The binder covered a patch of helices and loops on a bacterial XRE family transcriptional regulator, where two stretches far apart in sequence offered a mix of hydrophobic, polar and charged side chains.

The target sequence: MHLQSGETLRALMKQRGFSMARMGRYAGVSQSFIHRLCTGEKRSCKPRTAEHIAEALDVPVSLLFVLKESPTRGRNVHGSSTRKGSAA

The starting antibody Fv: VH: QVQLVQSGAEVKKPGASVKVSCKASGYILTGENINWVRQATGQGLEWMGGMYPGKGIIGYAQKFQGRVTMTTNTAISTAYMELSSLRSEDTAVYYCVRRFYFKQRGGYVTLLLPWGQGTLVTVSS VL: QSVLTQPPSASGTPGQRVTISCSGSSSNIGSNYVSWYQQLPGTAPKLLIYSNNLRLSGVPDRFSGSKSGTSASLAIGGLQSEDEADYYCAAADSSNILGTVFGGGTRLTVL

The two are predicted to dock like this:
Amino acid sequence: MHLQSGETLRALMKQRGFSMARMGRYAGVSQSFIHRLCTGEKRSCKPRTAEHIAEALDVPVSLLFVLKESPTRGRNVHGSSTRKGSAA
Amino acid sequence: QVQLVQSGAEVKKPGASVKVSCKASGYILTGENINWVRQATGQGLEWMGGMYPGKGIIGYAQKFQGRVTMTTNTAISTAYMELSSLRSEDTAVYYCVRRFYFKQRGGYVTLLLPWGQGTLVTVSS
Amino acid sequence: QSVLTQPPSASGTPGQRVTISCSGSSSNIGSNYVSWYQQLPGTAPKLLIYSNNLRLSGVPDRFSGSKSGTSASLAIGGLQSEDEADYYCAAADSSNILGTVFGGGTRLTVL
């Protein structure tokens, strides 16, 4: 599954009082994995991980994650002039 | 995932009150996340009230202050909206909806899902 | 009267691109994010887009949203007959206890 927005994930975690360490324990992944989701350095995770993250935040999975990668040619504020493909 | 199922259609006379129920299934309600939106026939959506962000306090749109009461029975996962002193212009479909509300750098995000199926309330003499 | 202003109707033919505008103020769209809802006849609205331009899972990528200043826009590319519906914009309003304000709705007809 692919995370739609790391900013949204971070905002919901802050609202619910979840640290990255606590979310990692809840979802069964490392704190650094959660950090990389929040920064956008990582965008994919296992469906079960996505379900646990959404459950912790009490939101539908569909608000945070998509089952398939959506093509995006829109504005990317990534700060790089080269937009290489994602790692497969 | 979560479904909201509302009580059936109602016919009321002017001056009466109506109480619409909204039962959540798929999880237990934890707090006052249910909002109410109405829609008169052929008209747009109108927010009536719901929980304030970060405070857990129910807030009503100013148009409905003094006439509307929103309550929740968490033991049976059911929210209620009661509108008093009904008038013909209160004839509408009344929706319950779960509201998600959070702050990001560019301001607040508000979004509404899922929606109940709607309850038609007809006010006629 | 709706707080956000939308054209009451729009139309297009299959395959065309249609845009629906939404005009607000500094207390709503200017300070906060926009969401868009689709309402098919006889049904409850459903969320399409939130945070100005994020599509809910399952929404086709021919739907896109944008915001500039106090205005927002929904674009529907590759128009299909199933897109015939009413469309509403919404935002939080900072001057109204951060309650939700809606546009008046736009009825899209697919010719």

All structures and binding outcomes here were computer predictions, not measurements. Residues are numbered sequentially along each chain.

At the start, heavy-chain CDR-H3 reached both stretches, around target E7 to Q15 and D58 to L63. Light-chain CDR-L2 met target Q4, S62, L63 and V66. Each round began from the best design so far, called the parent.

With the first replacements, light-chain Y33F and L56Y, the design ranked below the parent in predicted binding. Light-chain L56 had rested against target S62 and L63, whereas tyrosine reached only S62, and neighbouring light-chain S57 lost its backbone hydrogen bond to S62. The ring may have fitted poorly, although position 33 also lost a faint contact with target E7, and heavy-chain R105 came near the like-charged target R10.

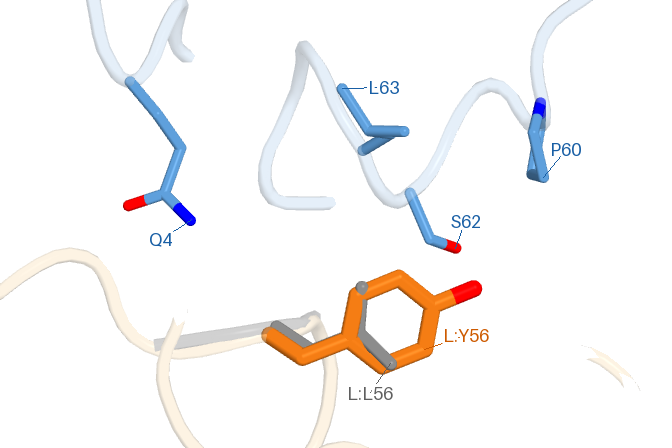
Light-chain L56Y, with the old side chain gray, the new one orange, and target Q4, P60, S62 and L63 blue. Dashes in these pictures mark polar contacts in a single prediction; the discussion ignores those that don't recur across predictions.

Heavy-chain R98T with light-chain L56N was expected to lower affinity sharply. The arginine had held target D58 through both a salt bridge and a hydrogen bond to its backbone, and the short threonine made neither. Asparagine only grazed target S62, and the light-chain S57 backbone bond disappeared again. Either replacement could have driven the drop.

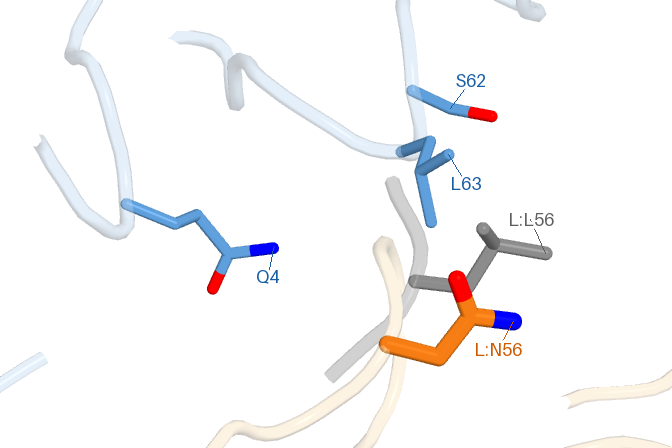
Light-chain L56N beside target Q4, S62 and L63.

Predicted binding after heavy-chain Y27F and T30G, both in CDR-H1, was tentatively reduced. Y27 had merely brushed target D58, and position 30 made no lasting contact before or after. The binder shifted, gaining a salt bridge from heavy-chain E32 to target R16 but pulling heavy-chain F100 off target P60 and L63, which suggested an indirect effect.

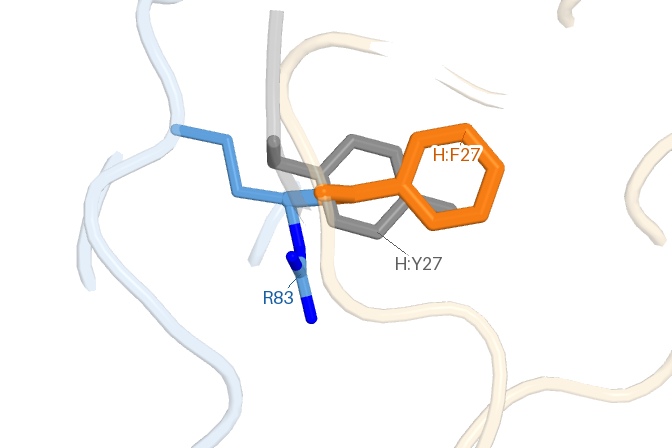
Heavy-chain Y27F near target R83, with the old binder overlaid on the new pose.

The next round brought heavy-chain R105Y and light-chain L54P, and the modelled grip loosened. Tyrosine kept the backbone hydrogen bond to target E7, proline settled against target S5, and the light chain gained contacts with target E7 and T8. Heavy-chain F100 did leave target L63, but the contacts gave no clear explanation.

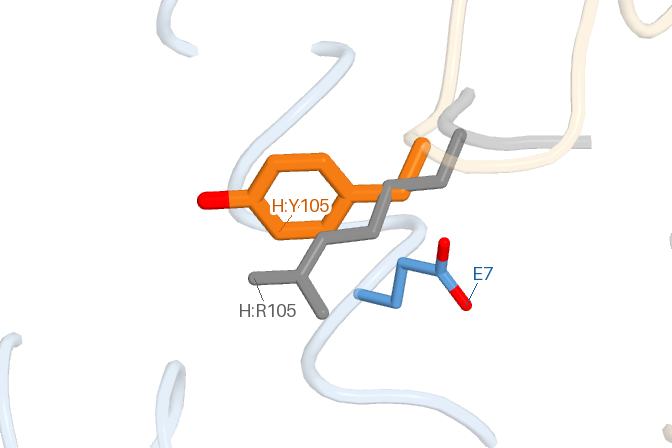
Heavy-chain R105Y beside target E7.

With heavy-chain I28N and light-chain L56I in place, the design was predicted to bind about as well as the parent, which was retained. Position 28 stayed out of contact. Isoleucine covered target S62 and L63 just as leucine had, suggesting that either branched hydrophobic side chain suited this spot.

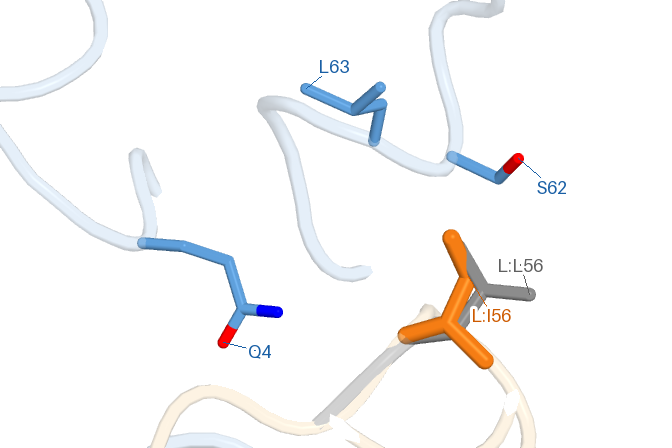
Light-chain L56I near target Q4, S62 and L63, with the old binder overlaid on the new pose.

Carrying heavy-chain Y101K and F102W, the design ranked above the parent in predicted binding. Position 101 bonded to target Q15 through its backbone, which lysine did too. At 102, the larger indole ring kept target T8 and L12 and added A11 and L63, while heavy-chain F100 let go of L63. Broader hydrophobic coverage was the likelier cause, though the replacements were not tested separately. Both were carried forward.

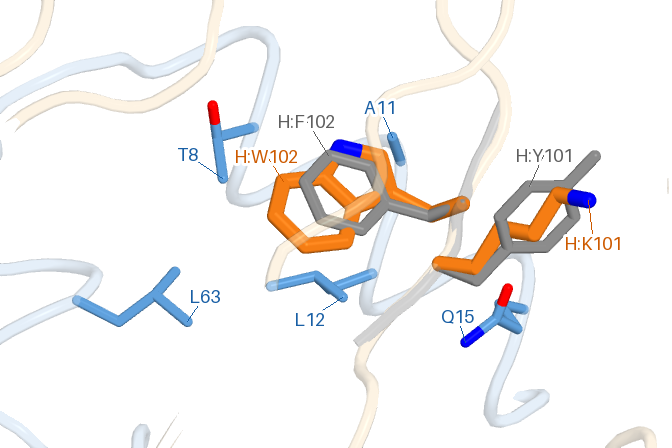
Heavy-chain F102W and Y101K among target T8, A11, L12, Q15 and L63.

Heavy-chain E32R with light-chain N53H was expected to raise affinity. The glutamate had lacked a stable partner, whereas arginine formed a salt bridge with target D58, joining heavy-chain R98 there. Neither residue at light-chain 53 engaged the target in this round, so the charge reversal offered the readier explanation. The pair entered the new parent.

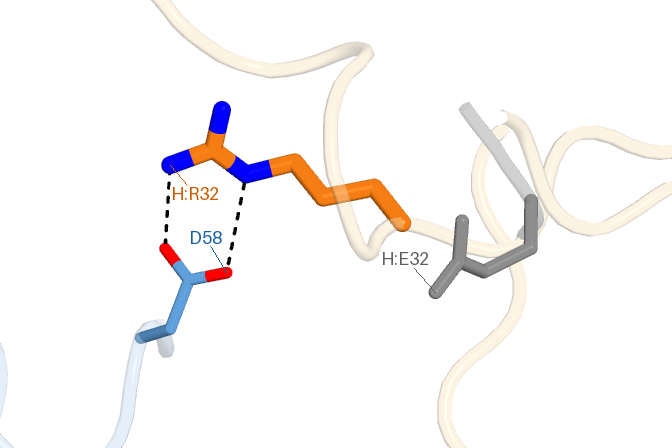
Heavy-chain E32R near target D58, with the old binder overlaid on the new pose.

After light-chain S51R and R55K, computed binding appeared reduced. Position 51 went from skimming target T8 to forming a salt bridge with target E7, and lysine preserved the backbone bond to target Q4. These contacts did not explain the decline. In general, a salt bridge need not repay the cost of stripping water from its charges.

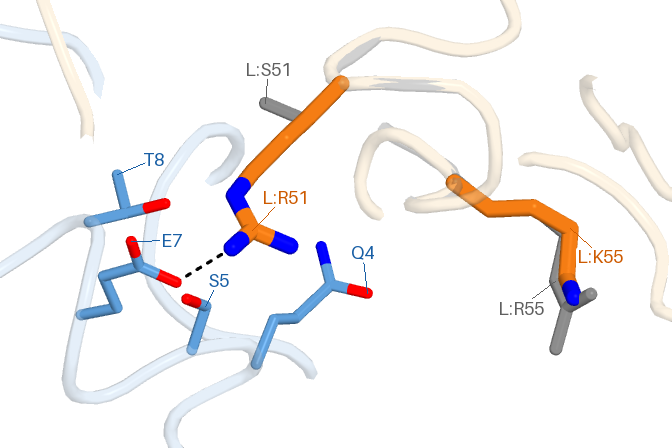
Light-chain R55K and S51R near target Q4, S5, E7 and T8, with the old binder overlaid on the new pose.

The binder then received heavy-chain F100Y and K101R and light-chain S94D. Its predicted grip stayed about the same, and the parent was kept. Tyrosine lay on target V59 and P60 as phenylalanine had, arginine maintained the backbone bond to target Q15, and position 94 remained out of contact.

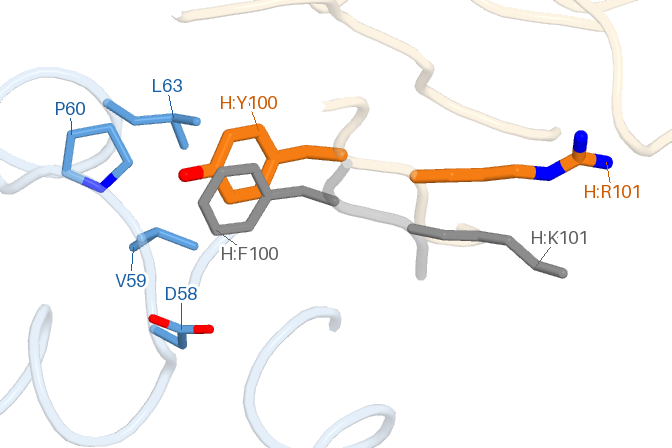
Heavy-chain F100Y and K101R with target D58, V59, P60 and L63.

With heavy-chain K101H and Q104I and light-chain R55W in place, the design was predicted to bind better. Tryptophan kept the backbone bond to target Q4 and spread its broad ring against target Q4, V66 and R73. Isoleucine gave up a hydrogen bond to target T8 but stayed against E7, and histidine still bonded to target Q15. As the pose shifted, heavy-chain R105 gained a salt bridge with target E7, and light-chain L54 closed on target Q4. The credit could not be divided, and all three replacements passed into the parent.

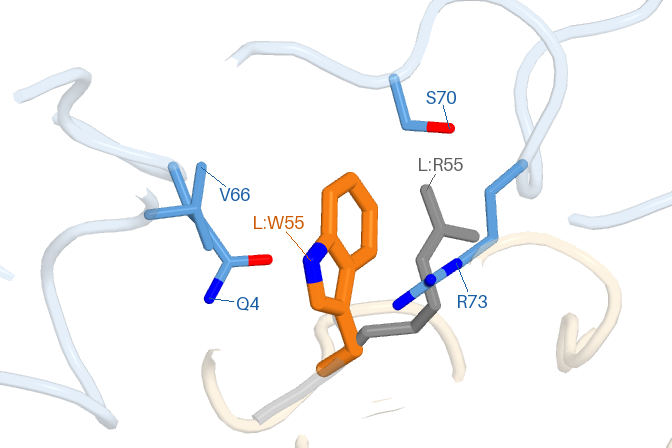
Light-chain R55W near target Q4, V66, S70 and R73, with the old binder overlaid on the new pose.

With heavy-chain L111E and light-chain L56M, predicted binding fell below the parent's. Both positions still touched target L63, but glutamate now placed a charge against that hydrophobic side chain, probably at a cost. The binder also moved, losing the heavy-chain R105 salt bridge and the light-chain S57 backbone bond despite some new packing on target P60 and L63.

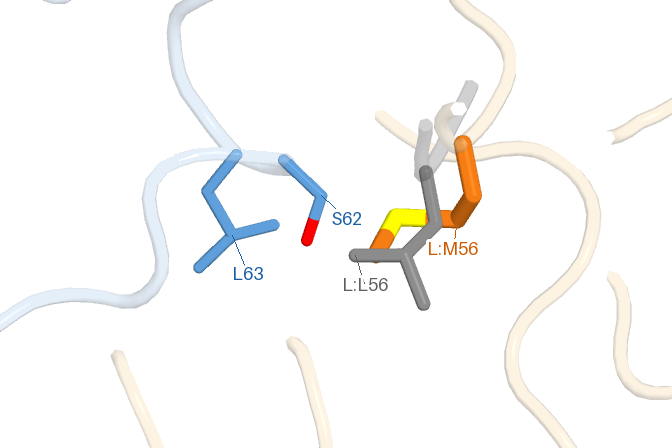
Light-chain L56M beside target S62 and L63.

Heavy-chain W102L and K103W, together with light-chain Y33F, were expected to lower affinity greatly. Tryptophan at 102 had spanned target T8, L12 and L63, while leucine reached only L12. The new tryptophan at 103 hardly met target A11, like the lysine before it, and position 33 stayed clear. Losing the large ring at 102 seemed the main problem, in keeping with the earlier F102W round.

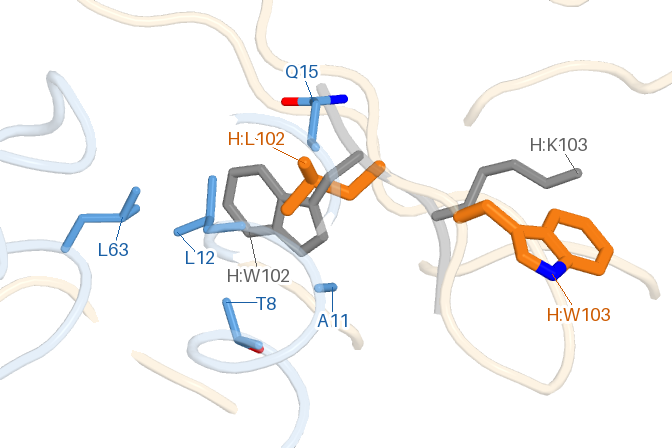
Heavy-chain W102L and K103W among target T8, A11, L12, Q15 and L63.

Modelled binding after light-chain L54N and W55E was tentatively reduced. Asparagine surrendered leucine's close fit against target Q4 and S5. Glutamate kept the backbone bond to target Q4 but none of tryptophan's packing, and it formed no salt bridge with target R73. Light-chain L56 also slipped off target L63. This part of CDR-L2 appeared to benefit from nonpolar surface.

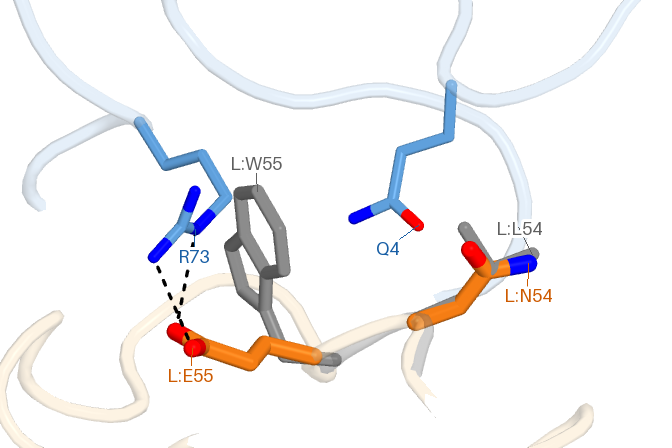
Light-chain W55E and L54N near target Q4 and R73, with the old binder overlaid on the new pose.

Heavy-chain R98K and L113T came next, and the predicted grip loosened considerably. Lysine preserved the salt bridge with target D58 but not the hydrogen bond to its backbone, hinting that arginine's branched guanidinium group supplied more than charge. However, threonine also lost glancing contacts with target P60 and L63, and heavy-chain W102 left L63 in the shifted pose.

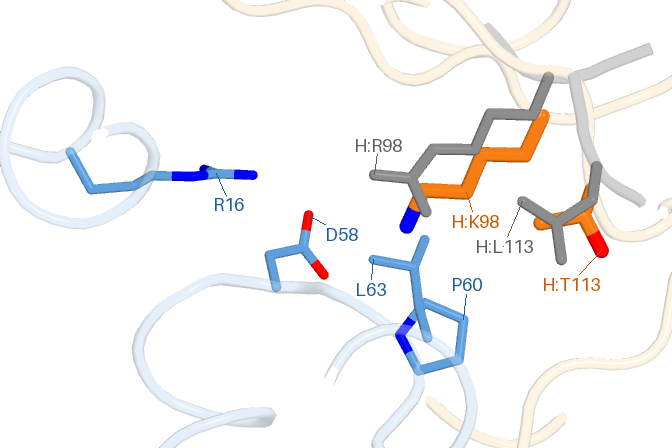
Heavy-chain R98K and L113T with target R16, D58, P60 and L63.

With light-chain Y33W and Y50D in place, the design was predicted to bind worse. Y50, a framework residue, had leaned on target L63 and hydrogen-bonded to its backbone. Aspartate did neither, and position 33 made no lasting contact even as tryptophan. Light-chain L56 lost target L63 and light-chain S57 lost its backbone bond, so Y50 may have helped seat the adjoining loop.

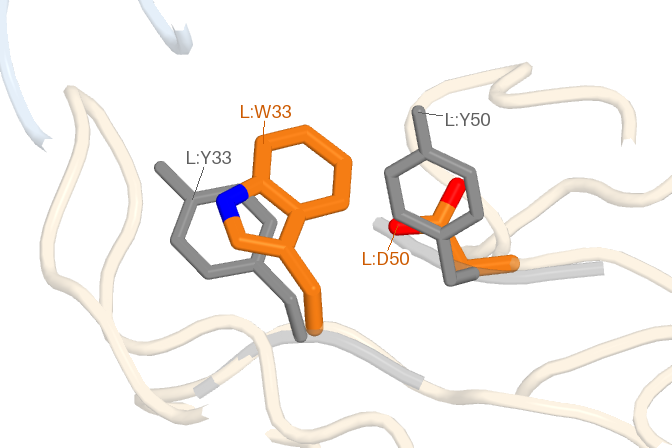
Light-chain Y50D and Y33W, with the old binder overlaid on the new pose and no target residue near enough to draw.

Carrying heavy-chain R105V and light-chain L54N, the design ranked far below the parent in predicted binding. Valine could offer target E7 only a backbone hydrogen bond in place of the salt bridge, and asparagine again abandoned the packing on target Q4 and S5. Both chains lost contacts on the same stretch, which may explain the size of the drop.

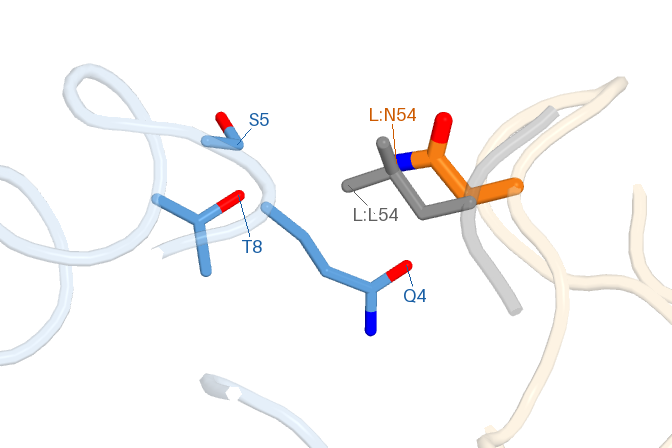
Light-chain L54N near target Q4, S5 and T8.

Heavy-chain R98E and I104V were expected to lower affinity steeply. Glutamate turned an unfavorable closeness to target R16 into a salt bridge, but forfeited the bonds to target D58. In the altered pose, heavy-chain F100, H101 and W102 lost target P60, Q15 and L63, respectively. Valine still rested on target E7, leaving the charge reversal as the stronger suspect.

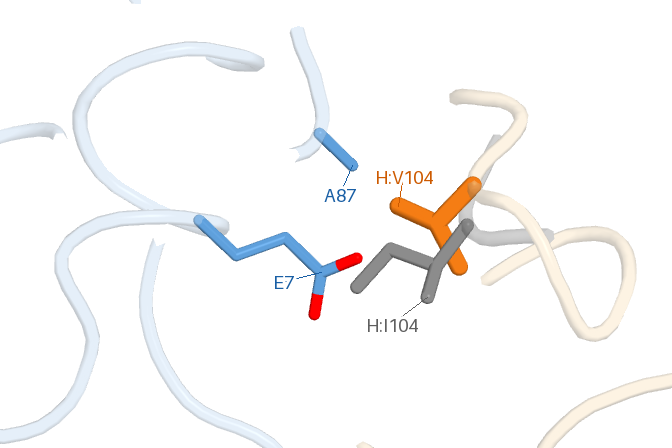
Heavy-chain I104V near target E7 and A87, with the old binder overlaid on the new pose.

After light-chain N52Y and W55Q, computed binding appeared greatly reduced. Position 52 had no stable contact either way. Glutamine retained the backbone bond to target Q4 but lost the ring's contacts with Q4, V66 and R73. The packing of light-chain L54 and the heavy-chain R105 salt bridge went too, suggesting that tryptophan had helped support the wider pose.

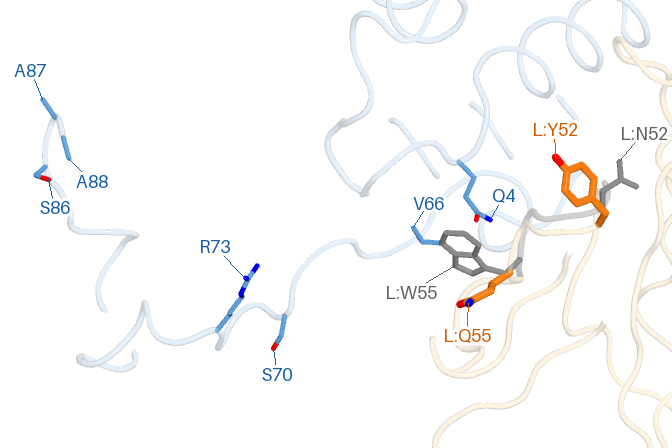
Light-chain W55Q and N52Y with target Q4, V66, S70, R73 and S86 to A88.

The best design overall was the parent formed in the tenth round: VH: QVQLVQSGAEVKKPGASVKVSCKASGYILTGRNINWVRQATGQGLEWMGGMYPGKGIIGYAQKFQGRVTMTTNTAISTAYMELSSLRSEDTAVYYCVRRFHWKIRGGYVTLLLPWGQGTLVTVSS VL: QSVLTQPPSASGTPGQRVTISCSGSSSNIGSNYVSWYQQLPGTAPKLLIYSNHLWLSGVPDRFSGSKSGTSASLAIGGLQSEDEADYYCAAADSSNILGTVFGGGTRLTVL

It differed from the start by heavy-chain E32R, Y101H, F102W and Q104I and light-chain N53H and R55W. Its predicted binding was far better than that of the starting design, and its interface was modelled with confidence.

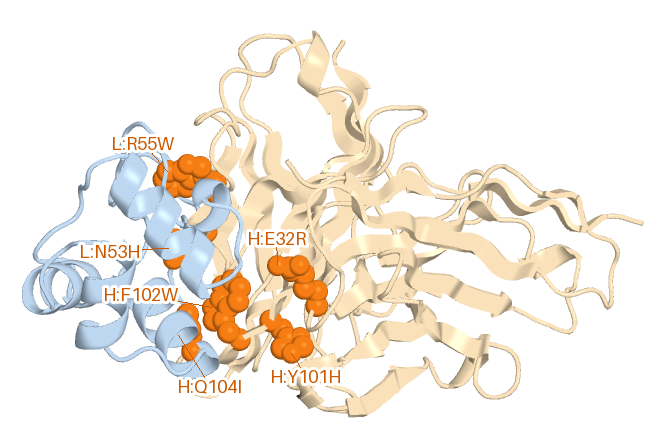
The final complex, with the target pale blue, the binder pale orange and side chains that differ from the start as orange spheres.

Because replacements always came in groups, the preferences at single positions remained inferences. The predictions favored arginines facing the target's acidic residues: heavy-chain R98 and R32 at target D58, and heavy-chain R105 at target E7. They also favored large rings at heavy-chain 102, across target T8, L12 and L63, and at light-chain 55, against target Q4, V66 and R73. Around target V59 to L63, they favored phenylalanine or tyrosine at heavy-chain 100, leucine at heavy-chain 111, tyrosine at light-chain 50, and leucine or isoleucine at light-chain 56, with the light-chain S57 backbone bond intact. Light-chain L54 and heavy-chain I104 added nonpolar packing near the target's N-terminus, while heavy-chain 101, bonding through its backbone, accepted several side chains.

The predictions disfavored designs that replaced heavy-chain R98, even with lysine, shrank either tryptophan, put acidic residues at positions facing target L63, or substituted asparagine for the CDR-L2 leucines. New salt bridges did not rescue designs that gave up the hold on target D58 or the hydrophobic packing beside it.